Target, a DUF1292 domain-containing protein from Tissierellia: MPEKHIFYDALGNEIEFVVKAKFNFDDQEYVALLPAKEIDALTYILKIEMNDDGEEVLVHVDDEELEEATDIYEEIIKNHLQ

Starting antibody Fv (heavy chain H: and light chain L:, each numbered sequentially; unprefixed residues are the target's): VH: DVQLQESGPSLVKPSQTLSLTCSVTGDSITSQTWSWIRKFPGNRLEYMGYVDQSGVRYYNPSLKSRISITRDTSKNQYYLDLNSVTTEDTATYYCANLKYGYWGQGTLVTVSA VL: DIVLTQSPATLSVTPGNSVSLSCRASQSVGDSLHWYQQKSHESPRLLIKAASTLQSGIPSRFSGSGSGTDFTLSINSVETEDFGMYFCQQVKLPSVTFGGGTKLEIK

The predicted pose of the binder on its target:
């Protein structure tokens, strides 16, 4: 079954996502997420960081970093489909 | 029910890291989304970022790699670190839960040599 | 990113009169637009959630309207305790921004 995660916005609204891919770029790790219940939804890309307790945490990226990470994600998806 | 209280130094020197703690009572840190917001002299508000129930972070792009928001679930606290501060970072800093409209009292941090 | 422009910057009003405060977004935020009041030496107080939902404990003289890019906060029969700063805020995942504020002064 595809891995699903619940995320929340600044107001605590619950949003369910499906993990589409994990990938690396420039020593940073990213995860691509798709809203589980939206037709034609855009893929969200978050950065994976380690907190002080050694746990993985997800961090939103700005528009500039998002463009770079999206290009890499699309390359990965293109290669897997072929 | 829920109360938030900021703590930390009121004076920070330029180029240092501004570090604040928000202590939360009345709810678990892992059950809500928690925000940092600052108000500059002249009454301008800037949203700095949040950490959500799952530990996912959002940072305002204007703060880029200077900001870090972390939490310690055992202490029921979350934190703000802002690196490489300048006098332009002088502001009143608030921790907040935006869902219910709960804000801390705010803490003035002055960045000065 | 999404810019919220509030107008006017300052609004002077005699108590008893009604006013409208404007907030415009640089792109659509649907109804994810919220209104805050901040009086001197106080923390911000949430007035209106989701463009038009009046929050518990907020007087019924406050109301919100609009969607997409154009939003209005209305205060019917302004009272002396209403003076202060008013901010709009948008929350469109993941972005969160505040408007520049409108200062409401008692004339």
């Amino acid at each position: 079954m595809p891995e699903k995660h619940i995320f929340y916005d600044a107001l605590g609204n619950e949003i369910e996502f499906v993990v589409k891919a994990k990938f690396n770029f420039d020593d940073q790790e990213y995860v691509a997420l798709l809203p589980a219940k939206e037709i034609d939804a855009l893929t969200y890309i978050l950065k994976i960081e380690m907190n002080d307790d050694g746990e993985e945490v997800l961090v939103h990226v700005d528009d500039e970093e998002l463009e770079e990470a999206t290009d890499i994600y699309e390359e990965i998806i293109k290669n897997h489909l072929q | 029910d829920v109360q938030l209280q900021e703590s930390g130094p009121s004076l920070v020197k330029p180029s240092q890291t501004l570090s604040l703690t928000c202590s939360v009572t009345g709810d678990s840190i892992t059950s809500q989304t928690w925000s940092w917001i600052r108000k500059f002299p002249g009454n301008r508000l800037e949203y700095m970022g949040y950490v959500d129930q799952s530990g996912v972070r959002y940072y305002n792009p204007s703060l880029k790699s200077r900001i870090s928001i972390t939490r310690d679930t055992s202490k029921n606290q979350y934190y703000l670190d802002l690196n490489s501060v300048t006098t332009e970072d002088t502001a009143t800093y608030y921790c907040a839960n935006l869902k219910y409209g709960y804000w801390g009292q705010g803490t003035l941090v002055t960045v000065s040599a | 990113d999404i810019v919220l422009t509030q107008s006017p910057a300052t609004l002077s009003v005699t108590p008893g009169n009604s006013v409208s405060l404007s907030c415009r977004a640089s792109q659509s935020v649907g109804d994810s637009l919220h209104w805050y009041q901040q009086k001197s030496h106080e923390s911000p107080r949430l007035l209106i959630k989701a463009a038009s939902t009046l929050q518990s404990g907020i007087p019924s003289r406050f109301s919100g309207s609009g969607s997409g890019t154009d939003f209005t906060l209305s205060i019917n029969s302004v009272e002396t305790e209403d003076f202060g700063m008013y901010f709009c805020q948008q929350v469109k995942l993941p972005s969160v921004t505040f408007g520049g504020g409108t200062k409401l002064e008692i004339k």

All structures and binding outcomes here were computed, and none was measured in an assay.

## Design 1

H:V56→Y replaced a CDR-H2 valine that lay against F7 and L58. Predicted affinity turned out lower. The model could not place the complex reliably, so the tyrosine's contacts were unknown; its ring may have been too large for this spot.

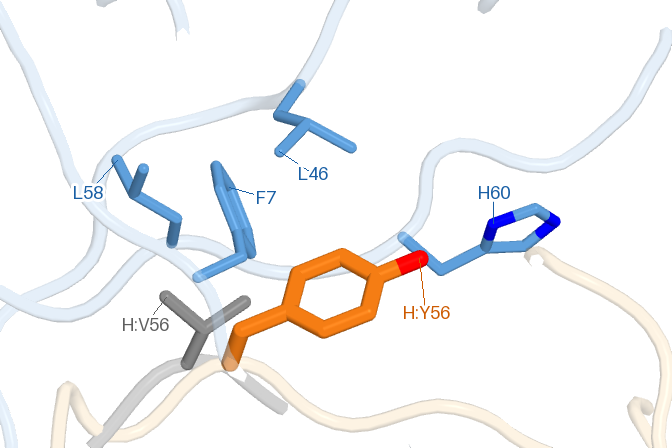
H:V56→Y near F7, L46, L58 and H60, with the old side chain gray, the new one orange and target residues blue. Here and below, any dashes link polar atoms that lie close in one sampled model; the discussion ignores those that don't recur across predictions.

## Design 2

H:Y59→K removed a CDR-H2 ring resting on V59, and H:L98→P changed a CDR-H3 leucine that grazed A10 and L11. The design showed a predicted loss in affinity relative to the parent sequence. No dependable pose emerged. Losing the ring or constraining the loop with proline could each have been responsible.

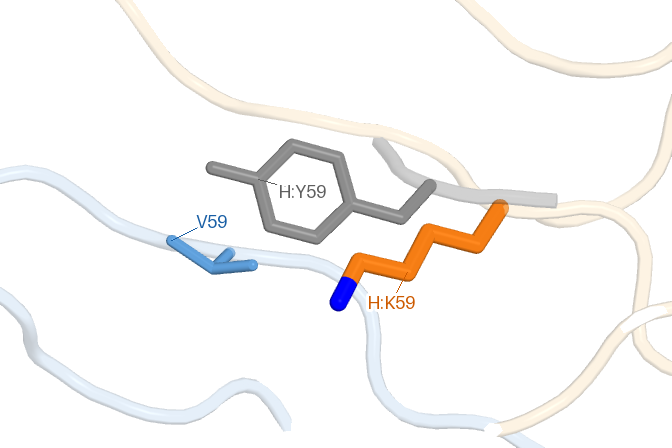
H:Y59→K beside V59.

## Design 3

H:V56→G removed the side chain that met F7 and L58. Modelled binding held about steady, and the mutation was not kept. Glycine only brushed V57, suggesting that the valine's contacts contributed little or that backbone freedom made up for them.

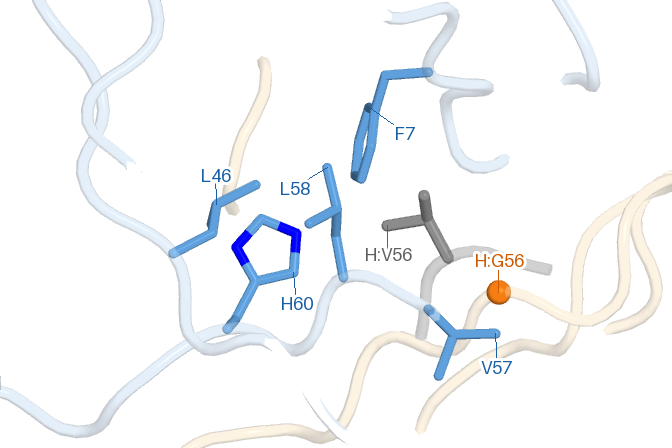
H:V56→G near F7, V57 and L58.

## Design 4

H:S54→L replaced a CDR-H2 serine hydrogen-bonded to the backbone of I6. The computed result pointed to a loss in affinity, and the binder's placement was uncertain. Leucine cannot make that side-chain bond and perhaps found no compensating fit in this loop.

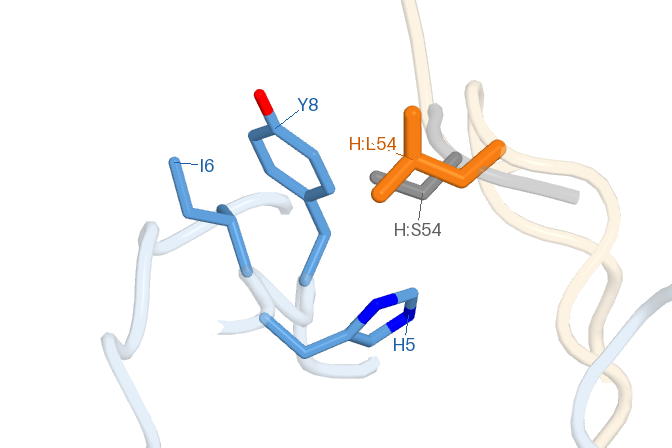
H:S54→L near H5, I6 and Y8.

## Design 5

L:P94→F changed a CDR-L3 proline that rested against H60. Introducing it raised predicted affinity, and this design became the parent sequence. The phenylalanine kept H60 and also reached F7, F17 and L46, although H:P61 lost contact with D62. The ring probably covered a hydrophobic patch that proline was too short to reach.

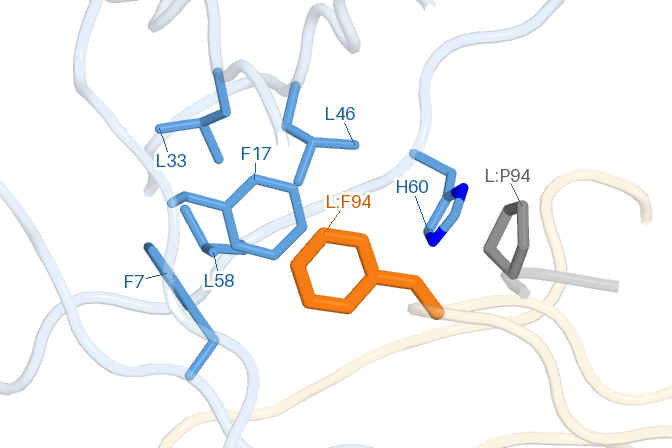
L:P94→F among F7, F17, L46 and H60.

## Design 6

H:T33→V swapped the hydroxyl for a methyl on a CDR-H1 threonine lying against A10. In the model, the sequence bound about as tightly as before, so the parent stayed. The similarly shaped valine kept the A10 contact, suggesting that the hydroxyl was dispensable.

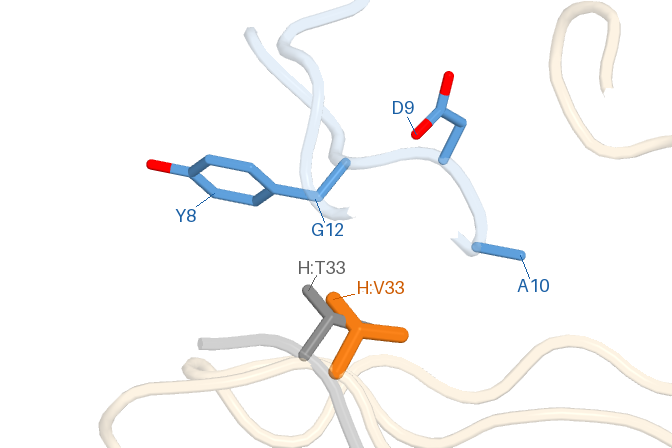
H:T33→V near D9 and A10.

## Design 7

H:S54→I and H:V56→G came together in CDR-H2. In the current parent, the serine only grazed Y8, and the valine lightly touched E56, V57 and L58. Predicted affinity turned out higher, and both mutations were carried forward.

H:I54 settled against Y8 and V57, and its backbone hydrogen-bonded to N51, while H:G56 skimmed V57 and L58. H:R57 left V57 but gained a salt bridge with E49, contact with V59 and a backbone hydrogen bond with H60. Glycine may have let the loop seat the isoleucine. It had been neutral alone in an earlier parent, but isoleucine was never tried alone, so the credit belonged to the pair.

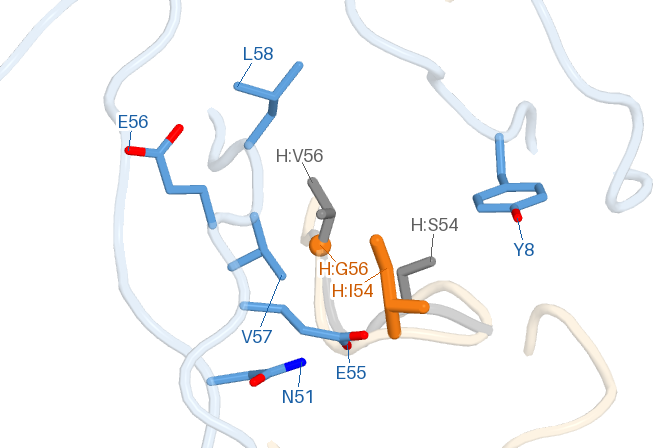
H:S54→I and H:V56→G near Y8, N51, V57 and L58, with the old binder laid onto the new pose.

## Design 8

H:T33→V was tried on the new parent, where the threonine still lay against A10. The binder showed rough parity in predicted affinity, and threonine stayed. Valine touched G12 as well as A10, an addition apparently too minor to matter.

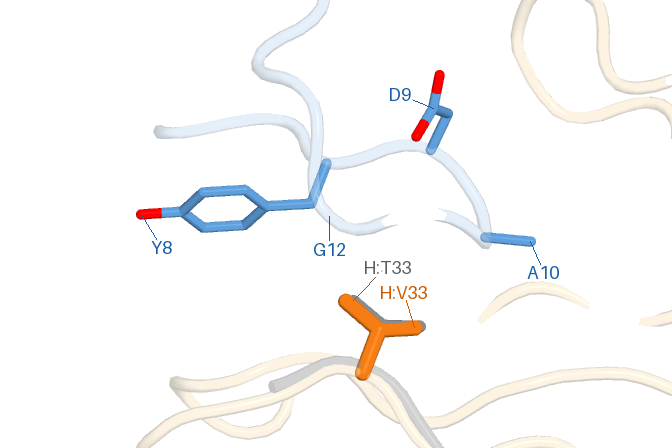
H:T33→V near A10 and G12.

## Design 9

H:G56→N added a side chain where glycine skimmed V57 and L58, and L:V91→S changed a CDR-L3 valine lying against D9 and L11. Modelled binding loosened. The asparagine met V57 and L58 and hydrogen-bonded to the L58 backbone, but H:I54 lost N51 and V57, and the serine barely reached D9 and L11. Either a disturbed CDR-H2 or reduced hydrophobic cover on L11 could have explained the loss.

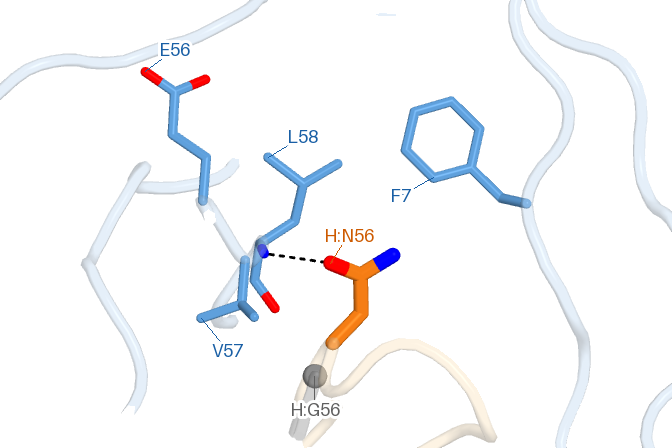
H:G56→N near V57 and L58.

## Design 10

H:Y50→K replaced a CDR-H2 tyrosine that lay across Y8, D9 and A10 and hydrogen-bonded to the Y8 backbone. The prediction was a large loss in affinity, with no trustworthy pose. A flexible, charged lysine probably could not replace the broad ring and its well-placed hydroxyl, even with acidic D9 nearby.

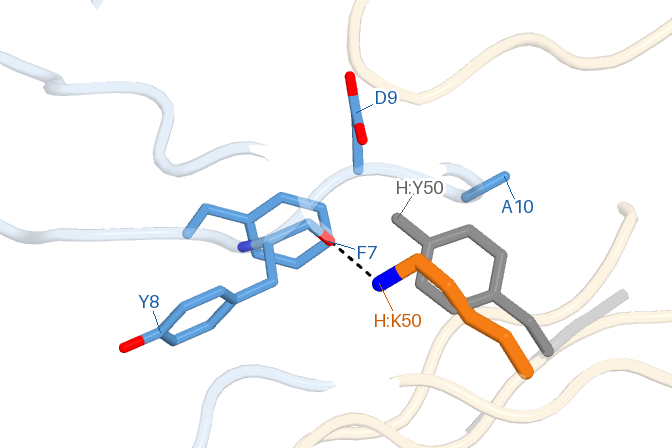
H:Y50→K near Y8, D9 and A10.

## Design 11

H:G55→D changed a CDR-H2 glycine that brushed V57. Alongside it, H:R57→L removed the arginine that paired with E49, touched V59 and made backbone hydrogen bonds with L58 and H60. Together they lowered predicted affinity. Neither new residue kept a stable contact, and H:I54 lost N51 and V57. Removing a positive charge while adding a negative one likely suited this acidic surface poorly, though altered loop shape may also have mattered.

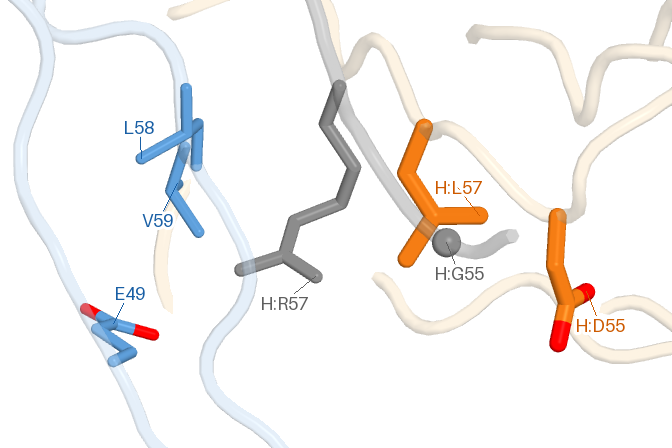
H:R57→L and H:G55→D, with E49, L58 and V59.

## Design 12

H:G56→I put a branched side chain where glycine lightly touched V57 and L58. This sequence was predicted to bind more loosely. The isoleucine reached F7 and L58, as the original valine had, but H:I54 lost N51 and V57, and the H:R57 salt bridge with E49 broke. Filling this space seemed to cost the loop its more useful contacts.

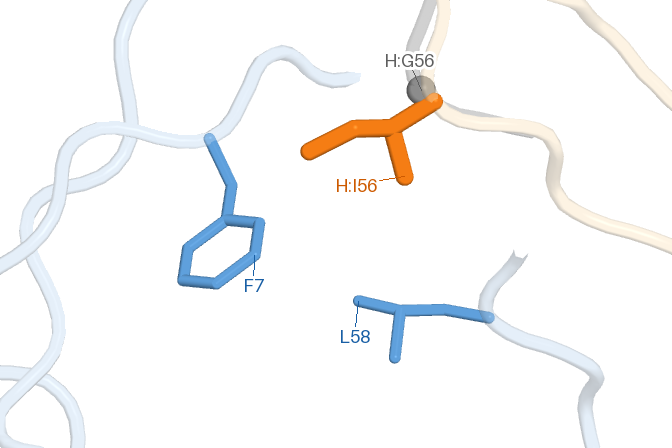
H:G56→I near F7 and L58, with the old binder laid onto the new pose.

## Design 13

H:G55→N replaced the glycine next to V57. Computed affinity turned out lower. The asparagine hydrogen-bonded to E55, but H:I54 again lost N51 and V57, and H:R57 lost E49. One new bond apparently could not repay the rearrangement of the loop.

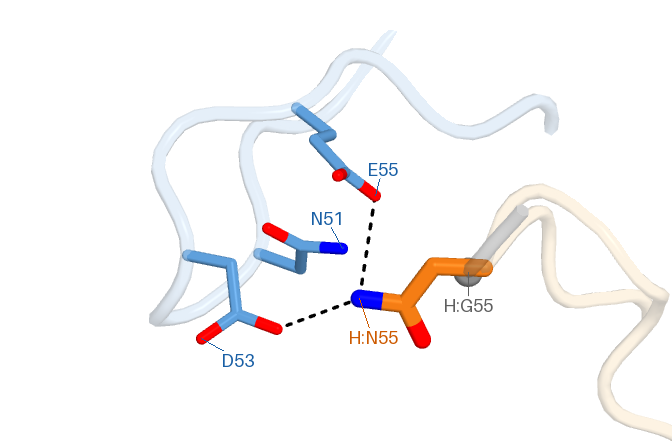
H:G55→N near N51, D53 and E55, with the old binder laid onto the new pose.

## Design 14

H:G55→R placed a positive charge at the same glycine beside V57. The binder showed a predicted loss in affinity against the parent. Arginine only grazed E56 and V57, while H:I54 lost N51 and V57 and H:R57 lost V59. With acidic, neutral and basic replacements all disturbing H:I54, the turn probably depended on a backbone shape that glycine adopts most easily.

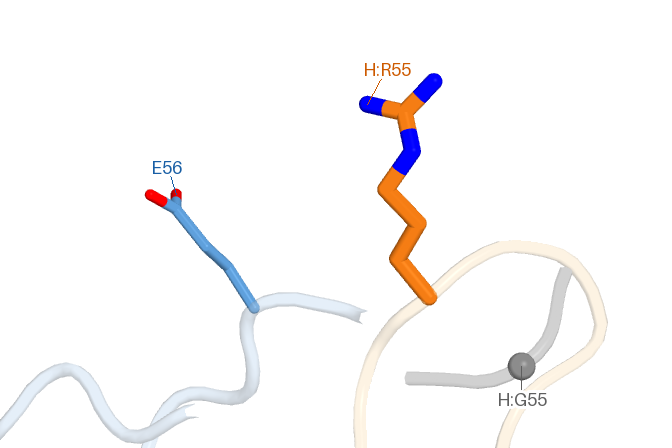
H:G55→R near E56, with the old binder laid onto the new pose.

## Design 15

H:Y50→T shortened the tyrosine spanning Y8, D9 and A10, and H:G56→D changed the glycine beside V57 and L58. Modelled binding became far looser. Threonine barely reached A10, and although aspartate hydrogen-bonded to the L58 backbone, H:I54 lost N51 and V57. The missing ring was a plausible cause, given design 10, but both positions had already proved sensitive.

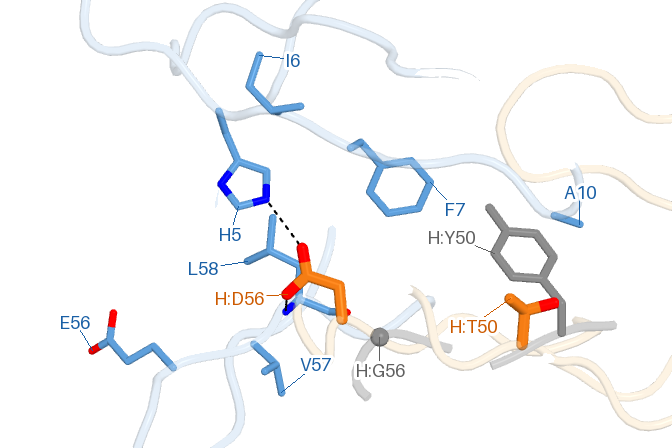
H:Y50→T and H:G56→D near F7, A10, V57 and L58.

## Design 16

H:S35→P changed a serine at the end of CDR-H1 that barely touched A10. The prediction was a gain in affinity, and this became the parent sequence. Proline touched A10 just as lightly, but H:Y50 gained a hydrogen bond to the A10 backbone and L:V91 closed against A10. The benefit was probably indirect, through the positioning of neighboring residues.

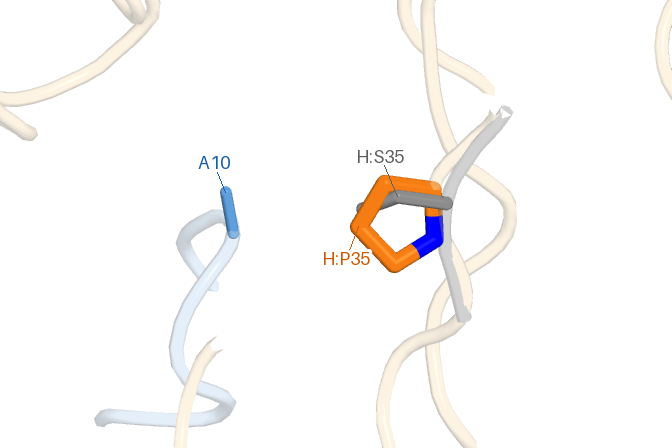
H:S35→P near A10.

## Design 17

H:G56→I again replaced the glycine skimming V57 and L58, this time with L:Q55→N at a CDR-L2 position that had no stable target contact. The pair lowered predicted affinity sharply, and the parent stayed. The pose shifted, and neither new residue held the target. H:I54 lost N51 and V57, and H:R57 traded E49 for E55. This echoed design 12, but the contacts did not explain why the loss was larger.

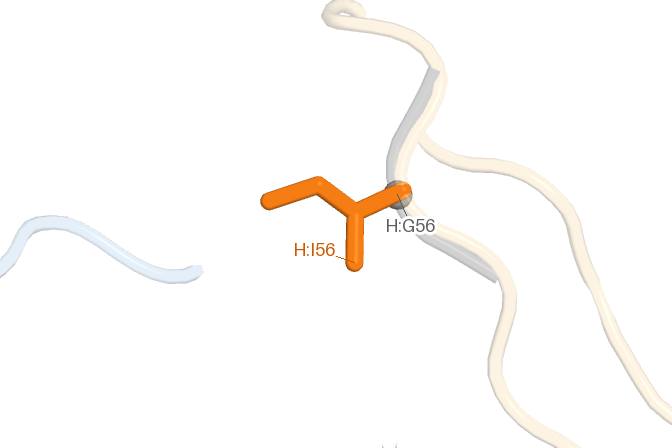
H:G56→I with the old binder laid onto the new pose and no target residue close enough to draw.

## The resulting sequence

Design 16 was the best overall, carrying H:S35→P, H:S54→I, H:V56→G and L:P94→F. Its predicted binding was far better than that of the starting Fv, and the modelled interface was moderately confident.

Final sequence: VH: DVQLQESGPSLVKPSQTLSLTCSVTGDSITSQTWPWIRKFPGNRLEYMGYVDQIGGRYYNPSLKSRISITRDTSKNQYYLDLNSVTTEDTATYYCANLKYGYWGQGTLVTVSA VL: DIVLTQSPATLSVTPGNSVSLSCRASQSVGDSLHWYQQKSHESPRLLIKAASTLQSGIPSRFSGSGSGTDFTLSINSVETEDFGMYFCQQVKLFSVTFGGGTKLEIK

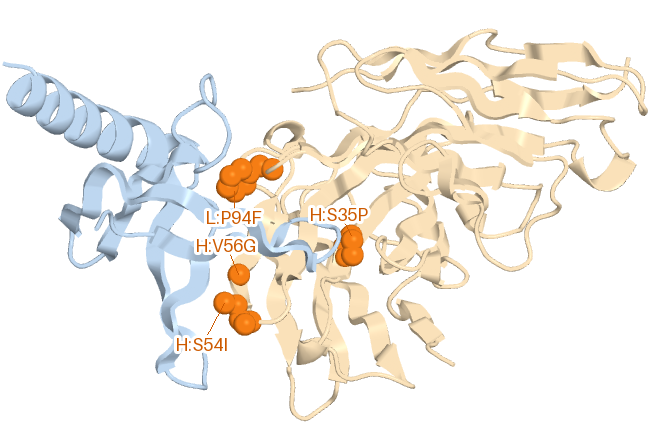
The final complex, with the target pale blue, the binder pale orange and side chains that differ from the start as orange spheres.

## What the target favored

The predictions favored two aromatic anchors: phenylalanine at L:94, against F7, F17, Y44 and L46, and tyrosine at H:50, lying across Y8 to A10 and hydrogen-bonding to their backbone. Around A10 and L11, they favored proline at H:35 and accepted threonine or valine at H:33. The best design also retained hydrophobic L:V91 there, though it was never changed alone.

In CDR-H2, the favored arrangement was isoleucine at H:54 against Y8 and V57, glycines at H:55 and H:56, and arginine at H:57 pairing with E49 while its backbone bonded to L58 and H60. The predictions argued against replacing H:Y50 with lysine or a small residue, and against adding side chains at either glycine once H:I54 was in place. Every such addition, even one that made a new hydrogen bond, came with the loss of that isoleucine's hold on N51 and V57.